# Editing a minibinder against a DUF6593 protein

The starting design was a helical minibinder of 66 residues, modelled against a DUF6593 domain-containing protein from Agaricomycetes incertae sedis (possibly just one domain of it). All structures and binding changes here were predicted by a computational model, not observed in experiments.

Target: MPPPPKPKPPHKMVLTANSLRNTTFSVGNDTFYYEVVTRFWHPNLTRIIKHDFETRELTPLAEIEGLQTKEPRVRFGGEKGDWMSASDFVKFEPDAKGGAFATDAGVQYKWKITKGNFQLVRADDPEEKSLVDFHPHKRHFWIFRMSKHAFLEIKPEPEVLEVLERLIVSYLLVERRRRDAGLQVKFKRS

Starting design: EVDLKRVAKNPIAYDIYKRFYLDNGDDYSSDAIINFSKTLSPKELKIQKKYMPSDYKTYEDYLKAQ

The binder's first two helices lay against a helical stretch of the target running from Arg179 to Phe187. The end of the second helix and the loop after it reached the target loop from Asn18 to Arg21. Each mutant was compared with the reference, the best design up to that point. Residues below are the binder's unless assigned to the target.

## Mutant 1

The edits were alanine 8 to lysine and glutamine 48 to methionine. Ala8, in the first helix, had rested on target Phe187, while Gln48 had no lasting target contact. Computed binding went up, and this mutant became the reference. Lys8 kept the contact and added hydrogen bonds to target Ser190 and the backbone of target Phe187; Met48 stayed clear. The new bonds may have helped, but the edits were not tested separately.

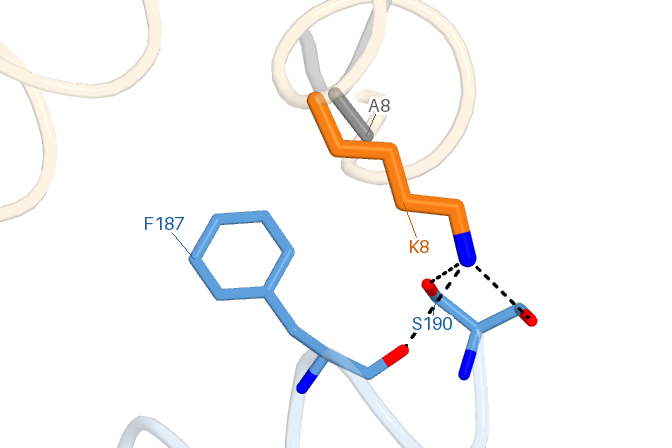
Alanine 8 to lysine beside target Phe187 and Ser190, with the old side chain gray, the new one orange and target residues blue. Only one of the repeated predictions is pictured each time, with dashes for its possible hydrogen bonds; the description keeps to bonds found in a majority of the models.

## Mutant 2

This mutant changed tyrosine 17 to phenylalanine, aspartate 26 to glutamate, phenylalanine 36 to histidine and lysine 38 to serine. Tyr17 had covered target Leu183 and Phe187, and Asp26 had formed salt bridges with target Arg139 and Lys186. In the third helix, Lys38 had grazed target Phe40 and Phe36 had no regular partner. Computed binding went down sharply. The model could not place the binder reliably, leaving the cause unclear.

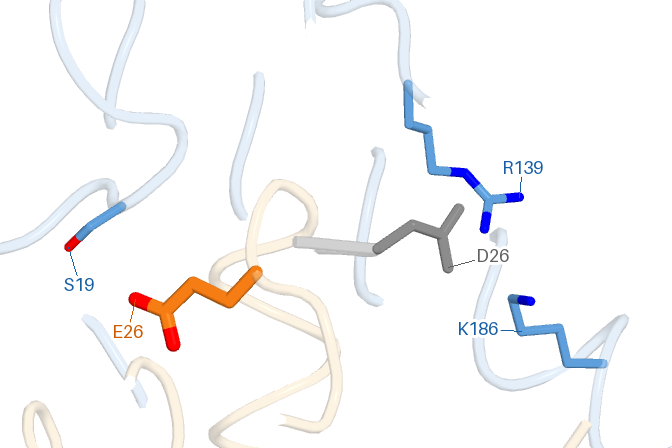
Aspartate 26 to glutamate, laid onto the earlier pose, near target Arg139 and Lys186.

## Mutant 3

Leucine 4 to phenylalanine and leucine 22 to valine came with aspartate 26 to glycine and aspartate 27 to glycine. Leu4 had touched target Lys186, Phe187 and Ser190, and Leu22 target Arg179 and Asp180. Asp26 had held its salt bridges, and Asp27 had met target Asn18. Computed binding went far down, with no dependable pose. Adjacent glycines may have loosened the loop while removing its charge, though either leucine edit could have contributed.

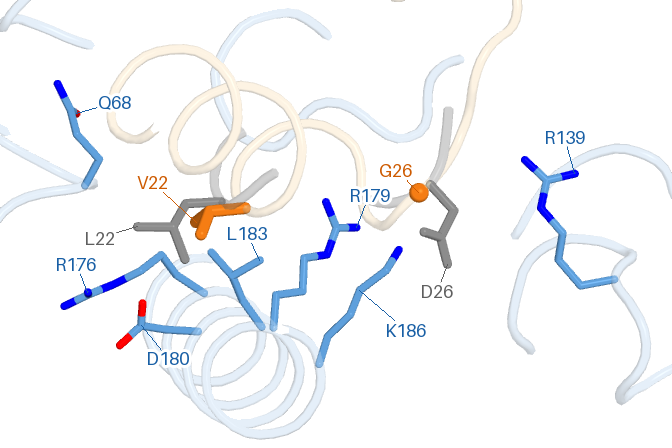
Leucine 22 to valine and aspartate 26 to glycine, with target Arg139, Arg179, Asp180 and Lys186.

## Mutant 4

The edits were lysine 5 to glutamate, tyrosine 21 to phenylalanine, aspartate 26 to serine and phenylalanine 36 to proline. Lys5 had touched target Ser190, and Tyr21 had lain across target Arg179, Leu183 and Lys186. Asp26 had paired with the target's positive charges, while Phe36 had no steady contact. Computed binding went down heavily, and the placement became uncertain. A helix-breaking proline and the loss of the loop's acid were both plausible causes.

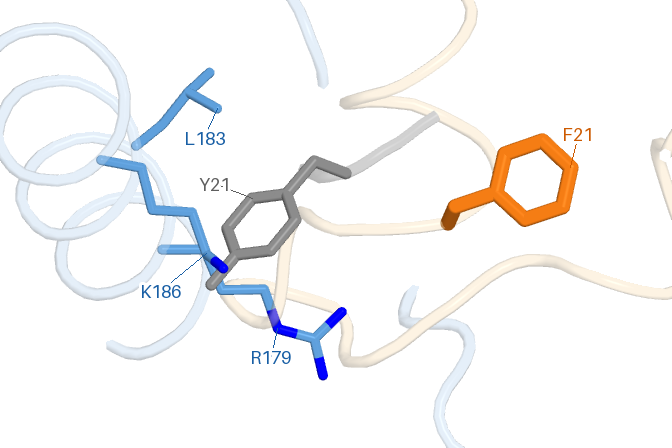
Tyrosine 21 to phenylalanine, laid onto the earlier pose, with target Arg179, Leu183 and Lys186.

## Mutant 5

Phenylalanine 20 to tyrosine was paired with aspartate 26 to glutamate. Phe20 had no lasting target contact, whereas Asp26 had bridged target Arg139 and Lys186. Computed binding held roughly level, and the reference stayed. Glu26 kept both salt bridges, Tyr20 brushed target Gln68, and Arg19 settled against that same glutamine. Charge seemed to matter more than length at position 26.

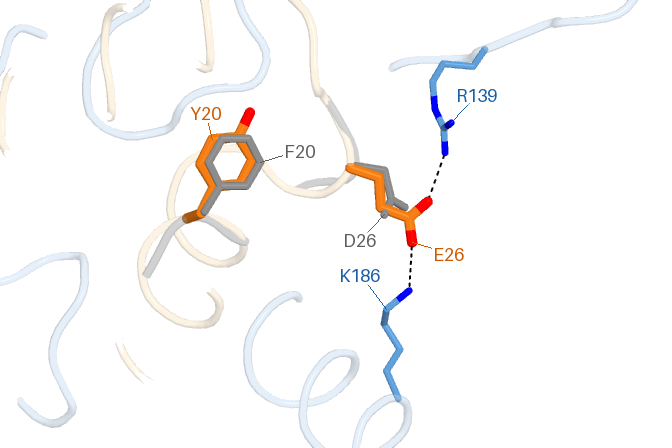
Aspartate 26 to glutamate and phenylalanine 20 to tyrosine, with target Arg139 and Lys186.

## Mutant 6

Both edits lay in the second helix: tyrosine 17 to tryptophan and phenylalanine 20 to threonine. Tyr17 had sat on target Leu183 and Phe187; Phe20 had no regular partner. Computed binding went down steeply, and no trustworthy pose emerged. Tryptophan may have been too bulky, or threonine, a poor helix former, may have weakened the fold.

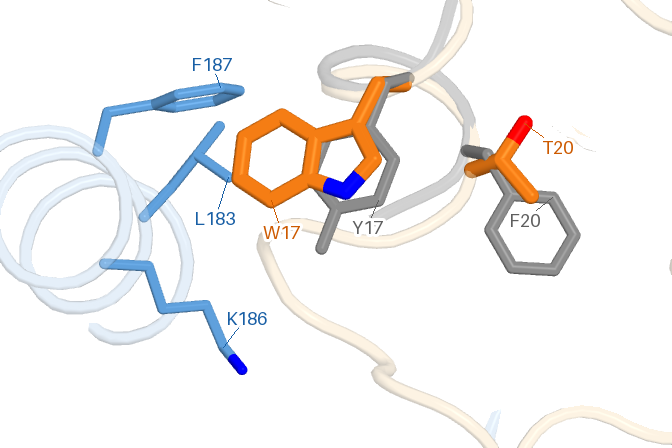
Tyrosine 17 to tryptophan and phenylalanine 20 to threonine, laid onto the earlier pose, with target Leu183 and Phe187.

## Mutant 7

This mutant combined leucine 4 to tryptophan, lysine 18 to tyrosine, leucine 22 to tyrosine and aspartate 26 to serine. Leu4 had lain by target Phe187, Lys18 on target Leu183, and Leu22 against target Arg179 and Asp180; Asp26 had supplied salt bridges. Down went computed binding, by a wide margin. The pose was unreliable, but crowding by the new rings and the missing acid were possible reasons.

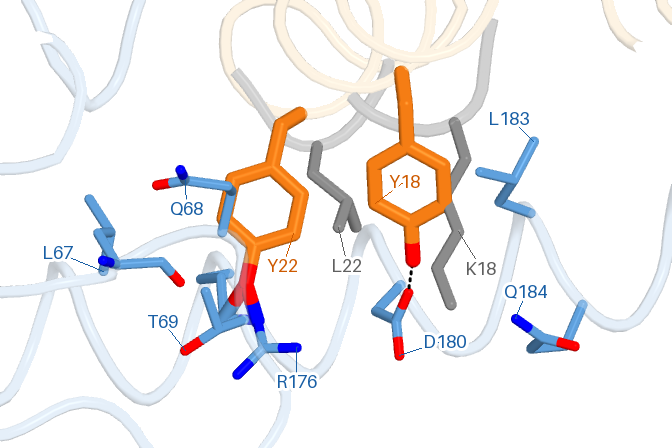
Leucine 22 to tyrosine and lysine 18 to tyrosine, with target Gln68, Arg176, Asp180 and Leu183.

## Mutant 8

The edits were arginine 19 to valine, phenylalanine 20 to alanine, aspartate 23 to glutamate and aspartate 26 to asparagine. Arg19's backbone had bonded to target Gln68, Phe20 had no steady partner, and Asp26 had made its salt bridges. Asp23 had hydrogen-bonded to target Ser19 and the backbone of target Leu20 and Arg21, also pairing with that arginine's charge. Computed binding went down greatly, without a credible pose. Glutamate may have overshot this close-fitting site, though no edit was isolated.

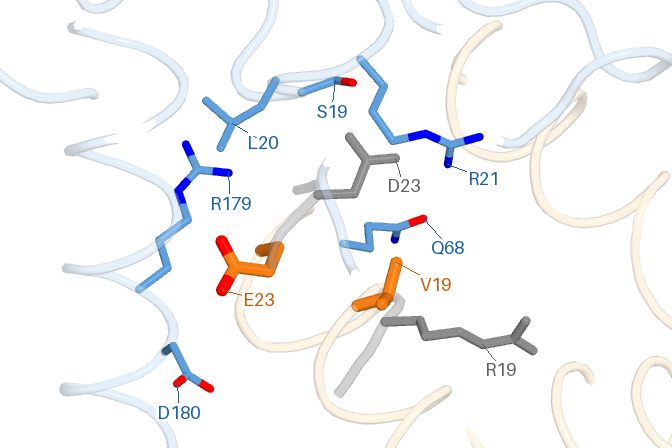
Aspartate 23 to glutamate and arginine 19 to valine, laid onto the earlier pose, with target Ser19, Leu20, Arg21 and Gln68.

## Mutant 9

Aspartate 23 to asparagine came with aspartate 27 to threonine. Asp23 had gripped the target loop from Ser19 to Arg21, and Asp27 had touched target Asn18. Computed binding went far down, and the model was unsure where the binder sat. Asparagine has aspartate's size, but lacks its charge and swaps a hydrogen-bond acceptor for a donor. That probably suited the loop's arginine and backbone NH groups poorly, although Thr27 may have shared the blame.

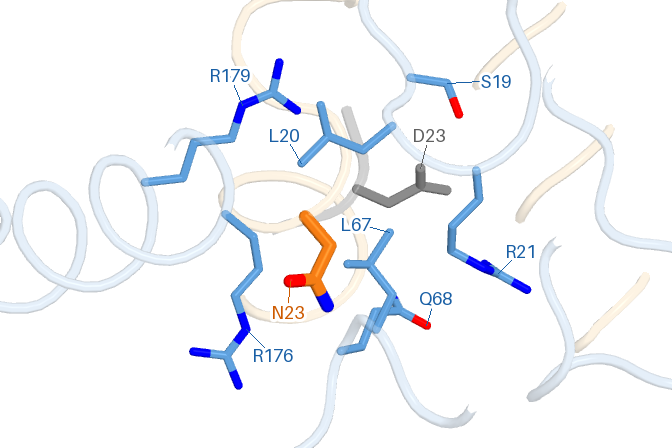
Aspartate 23 to asparagine, laid onto the earlier pose, with target Ser19, Leu20 and Arg21.

## Mutant 10

Here aspartate 23 to asparagine joined aspartate 26 to lysine, tyrosine 28 to glutamine and lysine 38 to methionine. Both aspartates had formed salt bridges, Tyr28 had no lasting contact, and Lys38 had skimmed target Phe40. Computed binding went down sharply, with no reliable placement. Besides losing the charge at position 23, the mutant may have been repelled where Lys26 would face target Arg139 and Lys186.

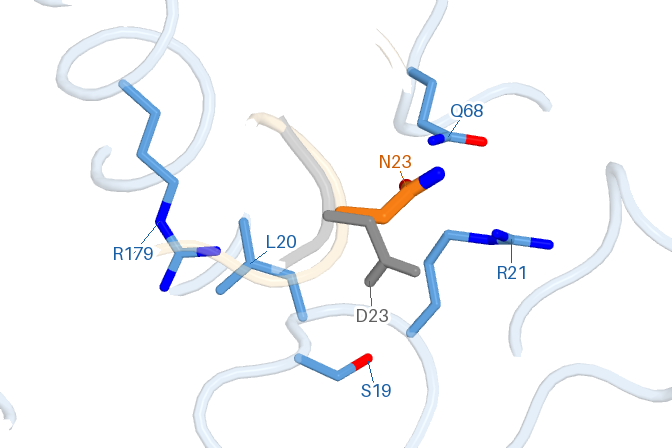
Aspartate 23 to asparagine, laid onto the earlier pose, near target Ser19, Arg21 and Arg179.

## Mutant 11

The edits were tyrosine 14 to phenylalanine and tyrosine 28 to tryptophan. Tyr14 had leaned on target Phe187; Tyr28, in the loop, had no regular partner. Computed binding barely moved, so the reference was kept. Phe14 made the same contact and Trp28 gained none, suggesting that the hydroxyl of Tyr14 was dispensable.

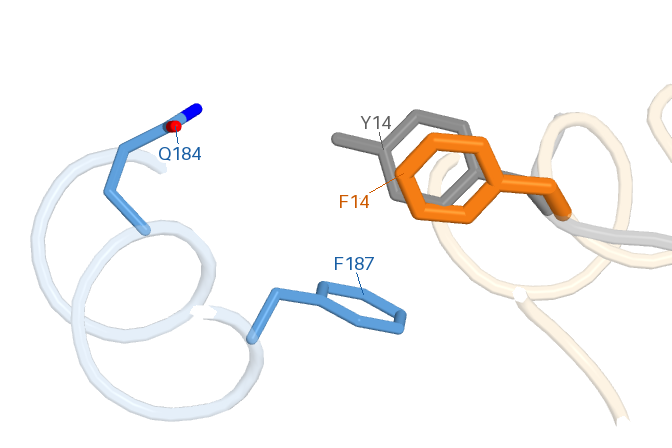
Tyrosine 14 to phenylalanine, with target Gln184 and Phe187.

## Mutant 12

This mutant carried leucine 4 to valine, lysine 8 to glutamate, lysine 18 to leucine and asparagine 24 to serine. Leu4 and Lys8 had flanked target Phe187 and Ser190, Lys18 had touched target Leu183, and Asn24's backbone had bonded to target Asn18. Computed binding went down a long way. With the pose in doubt, contacts could not show which edit mattered.

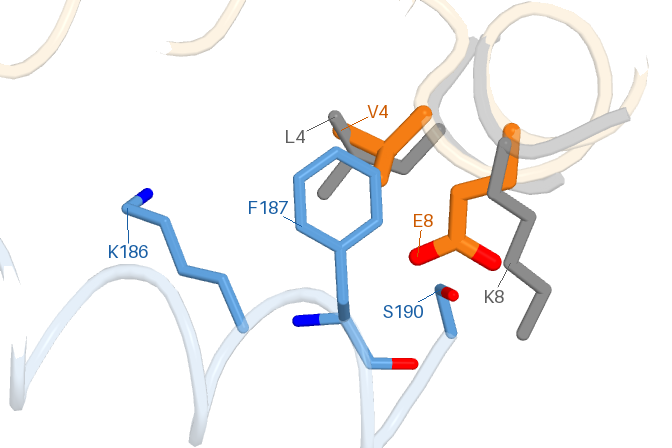
Leucine 4 to valine and lysine 8 to glutamate, laid onto the earlier pose, with target Lys186, Phe187 and Ser190.

## Mutant 13

The edits were lysine 8 to glutamate, tyrosine 14 to lysine, serine 41 to asparagine and aspartate 61 to lysine. Lys8 had hydrogen-bonded to the target and, like Tyr14, touched target Phe187; the other two had no steady contacts. Computed binding stayed about the same, as did the reference. Glu8 and Lys14 both met the ring, while the hydrogen bonds and Val7's contact with it disappeared. Those bonds therefore looked inessential, and Glu8 seemed unlikely to explain mutant 12 alone.

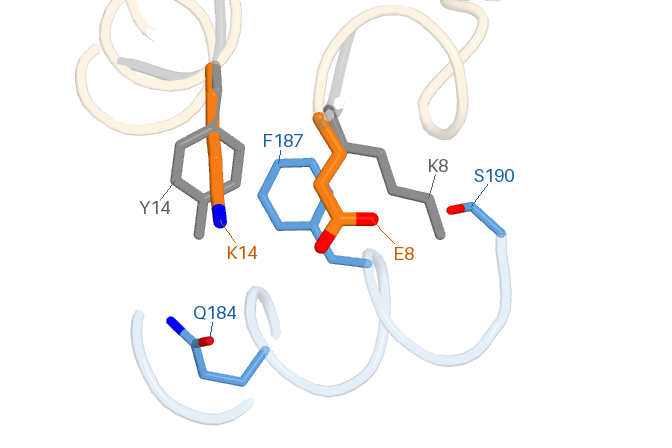
Lysine 8 to glutamate and tyrosine 14 to lysine, with target Gln184, Phe187 and Ser190.

## Mutant 14

Lysine 8 to alanine was combined with tyrosine 14 to lysine, tyrosine 17 to phenylalanine and aspartate 55 to phenylalanine. The first three old residues had all touched target Phe187, with Tyr17 also on target Leu183; Asp55 had no lasting contact. Computed binding went up, making this the new reference.

Ala8, Lys14 and Phe17 kept those contacts, though Lys8's hydrogen bonds were gone, and Phe55 stayed clear. Arg19 settled against target Gln68 and Thr39 against target Phe40, while Leu4 left target Ser190. Phenylalanine may have suited the nonpolar patch better than tyrosine, but no single edit could be credited. Since Phe17 and Glu26 had now each been tolerated, mutant 2's drop probably involved its third-helix edits or the combination.

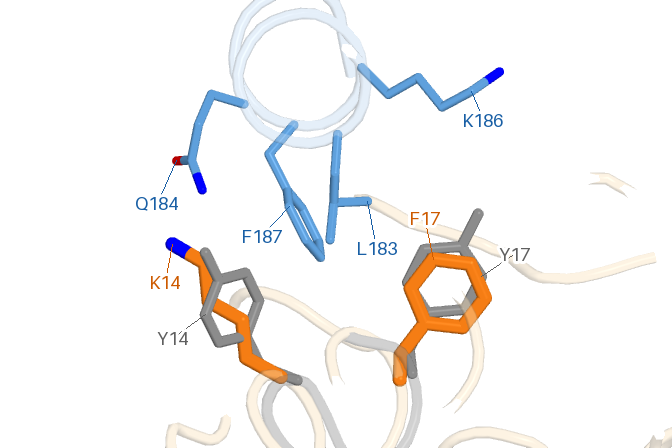
Tyrosine 17 to phenylalanine and tyrosine 14 to lysine, with target Leu183 and Phe187.

## Mutant 15

The edits were leucine 4 to isoleucine, alanine 8 to arginine, aspartate 23 to valine and serine 29 to arginine. Leu4 and Ala8 had touched target Phe187, Asp23 had held the target loop around Arg21, and Ser29 had no regular partner. Computed binding went down steeply. Val23 kept its backbone bonds and met target Leu67 and Gln68, but lost the salt bridge and side-chain hydrogen bonds. That loss likely outweighed Arg8's new bonds to target Phe187 and Ser190.

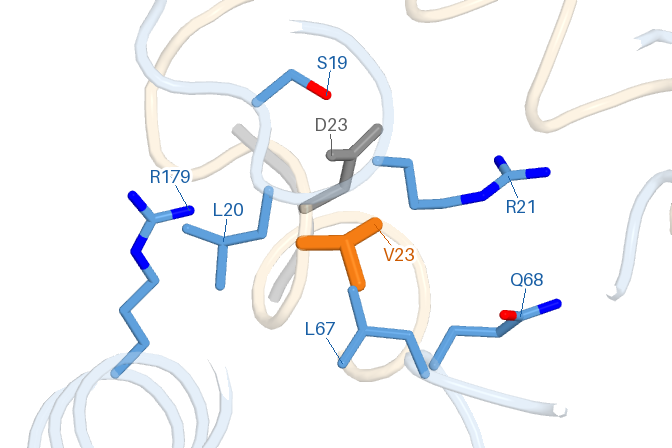
Aspartate 23 to valine, with target Ser19, Arg21, Leu67 and Gln68.

## Mutant 16

This mutant changed leucine 4 to phenylalanine, lysine 14 to glutamine, leucine 22 to serine and lysine 38 to arginine. Leu4 and Lys14 had met target Phe187, Leu22 had nestled among target Gln68, Arg179 and Asp180, and Lys38 had grazed target Phe40. Computed binding went far down. Phe4 and Gln14 kept their contacts, but Ser22 offered only a hydrogen bond to target Asp180, and Lys18 lost its salt bridge to that residue. Serine was probably too small to replace leucine's packing.

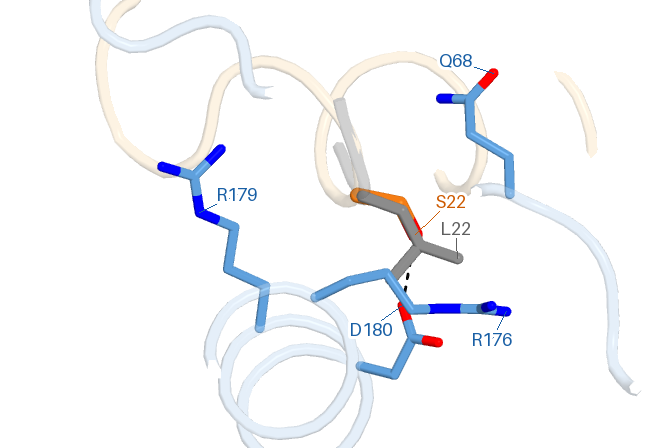
Leucine 22 to serine, with target Gln68, Arg179 and Asp180.

## Mutant 17

The edits were leucine 4 to lysine, lysine 5 to glutamate, phenylalanine 17 to methionine and phenylalanine 36 to tyrosine. Leu4 had touched target Lys186 and Phe187, Lys5 target Ser190, and Phe17 target Leu183 and Phe187; Phe36 had brushed target Gln68. Computed binding went down heavily. Lys4 only skimmed target Lys186, Glu5 lost contact, and Met17 no longer reached target Leu183. Ala8 and Lys14 also left target Phe187, suggesting that the nonpolar cluster had loosened.

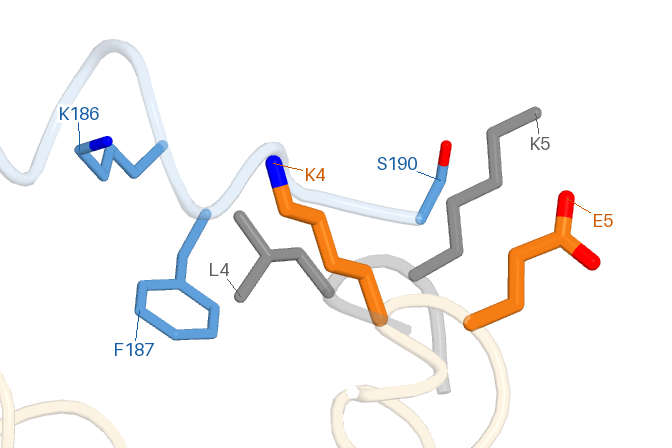
Leucine 4 to lysine and lysine 5 to glutamate, with target Lys186, Phe187 and Ser190.

## The best design and what the predictions favored

Mutant 14 was the best overall, with a confidently modelled interface and computed binding far above the start. It carried Lys14, Phe17, Met48 and Phe55, with position 8 back at alanine.

Final design: EVDLKRVAKNPIAKDIFKRFYLDNGDDYSSDAIINFSKTLSPKELKIMKKYMPSFYKTYEDYLKAQ

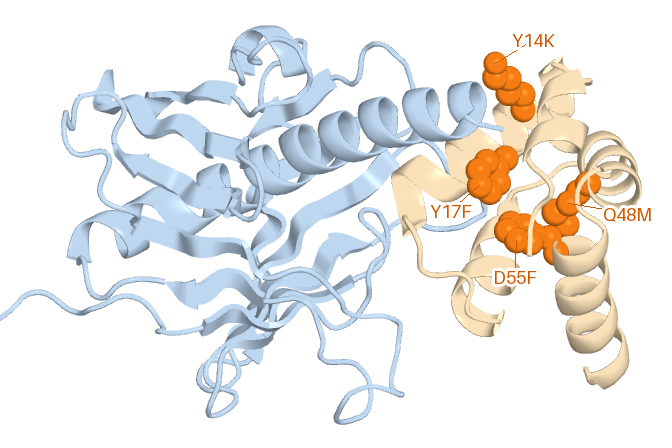
The whole final complex, with the target pale blue, the binder pale orange and side chains that differ from the start as orange spheres.

The predictions favored nonpolar cover for target Leu183 and Phe187, built from Leu4, a phenylalanine or tyrosine at 17, and Tyr21. Leu22 filled the space by target Arg179 and Asp180, with Lys18 pairing with that aspartate. Positions 8 and 14, beside target Phe187, accepted varied side chains.

They also favored acids facing the target's positive charges: aspartate specifically at 23, for the loop from Ser19 to Arg21, and aspartate or glutamate at 26, near target Lys186 and Arg139. Every mutant that replaced Leu4, Leu22 or Asp23, or removed the charge at 26, fell far in computed binding, as did those with tryptophan or methionine at 17. These edits always came with others, so each remained a suspect rather than a proven cause, but they were the changes the predictions advised avoiding.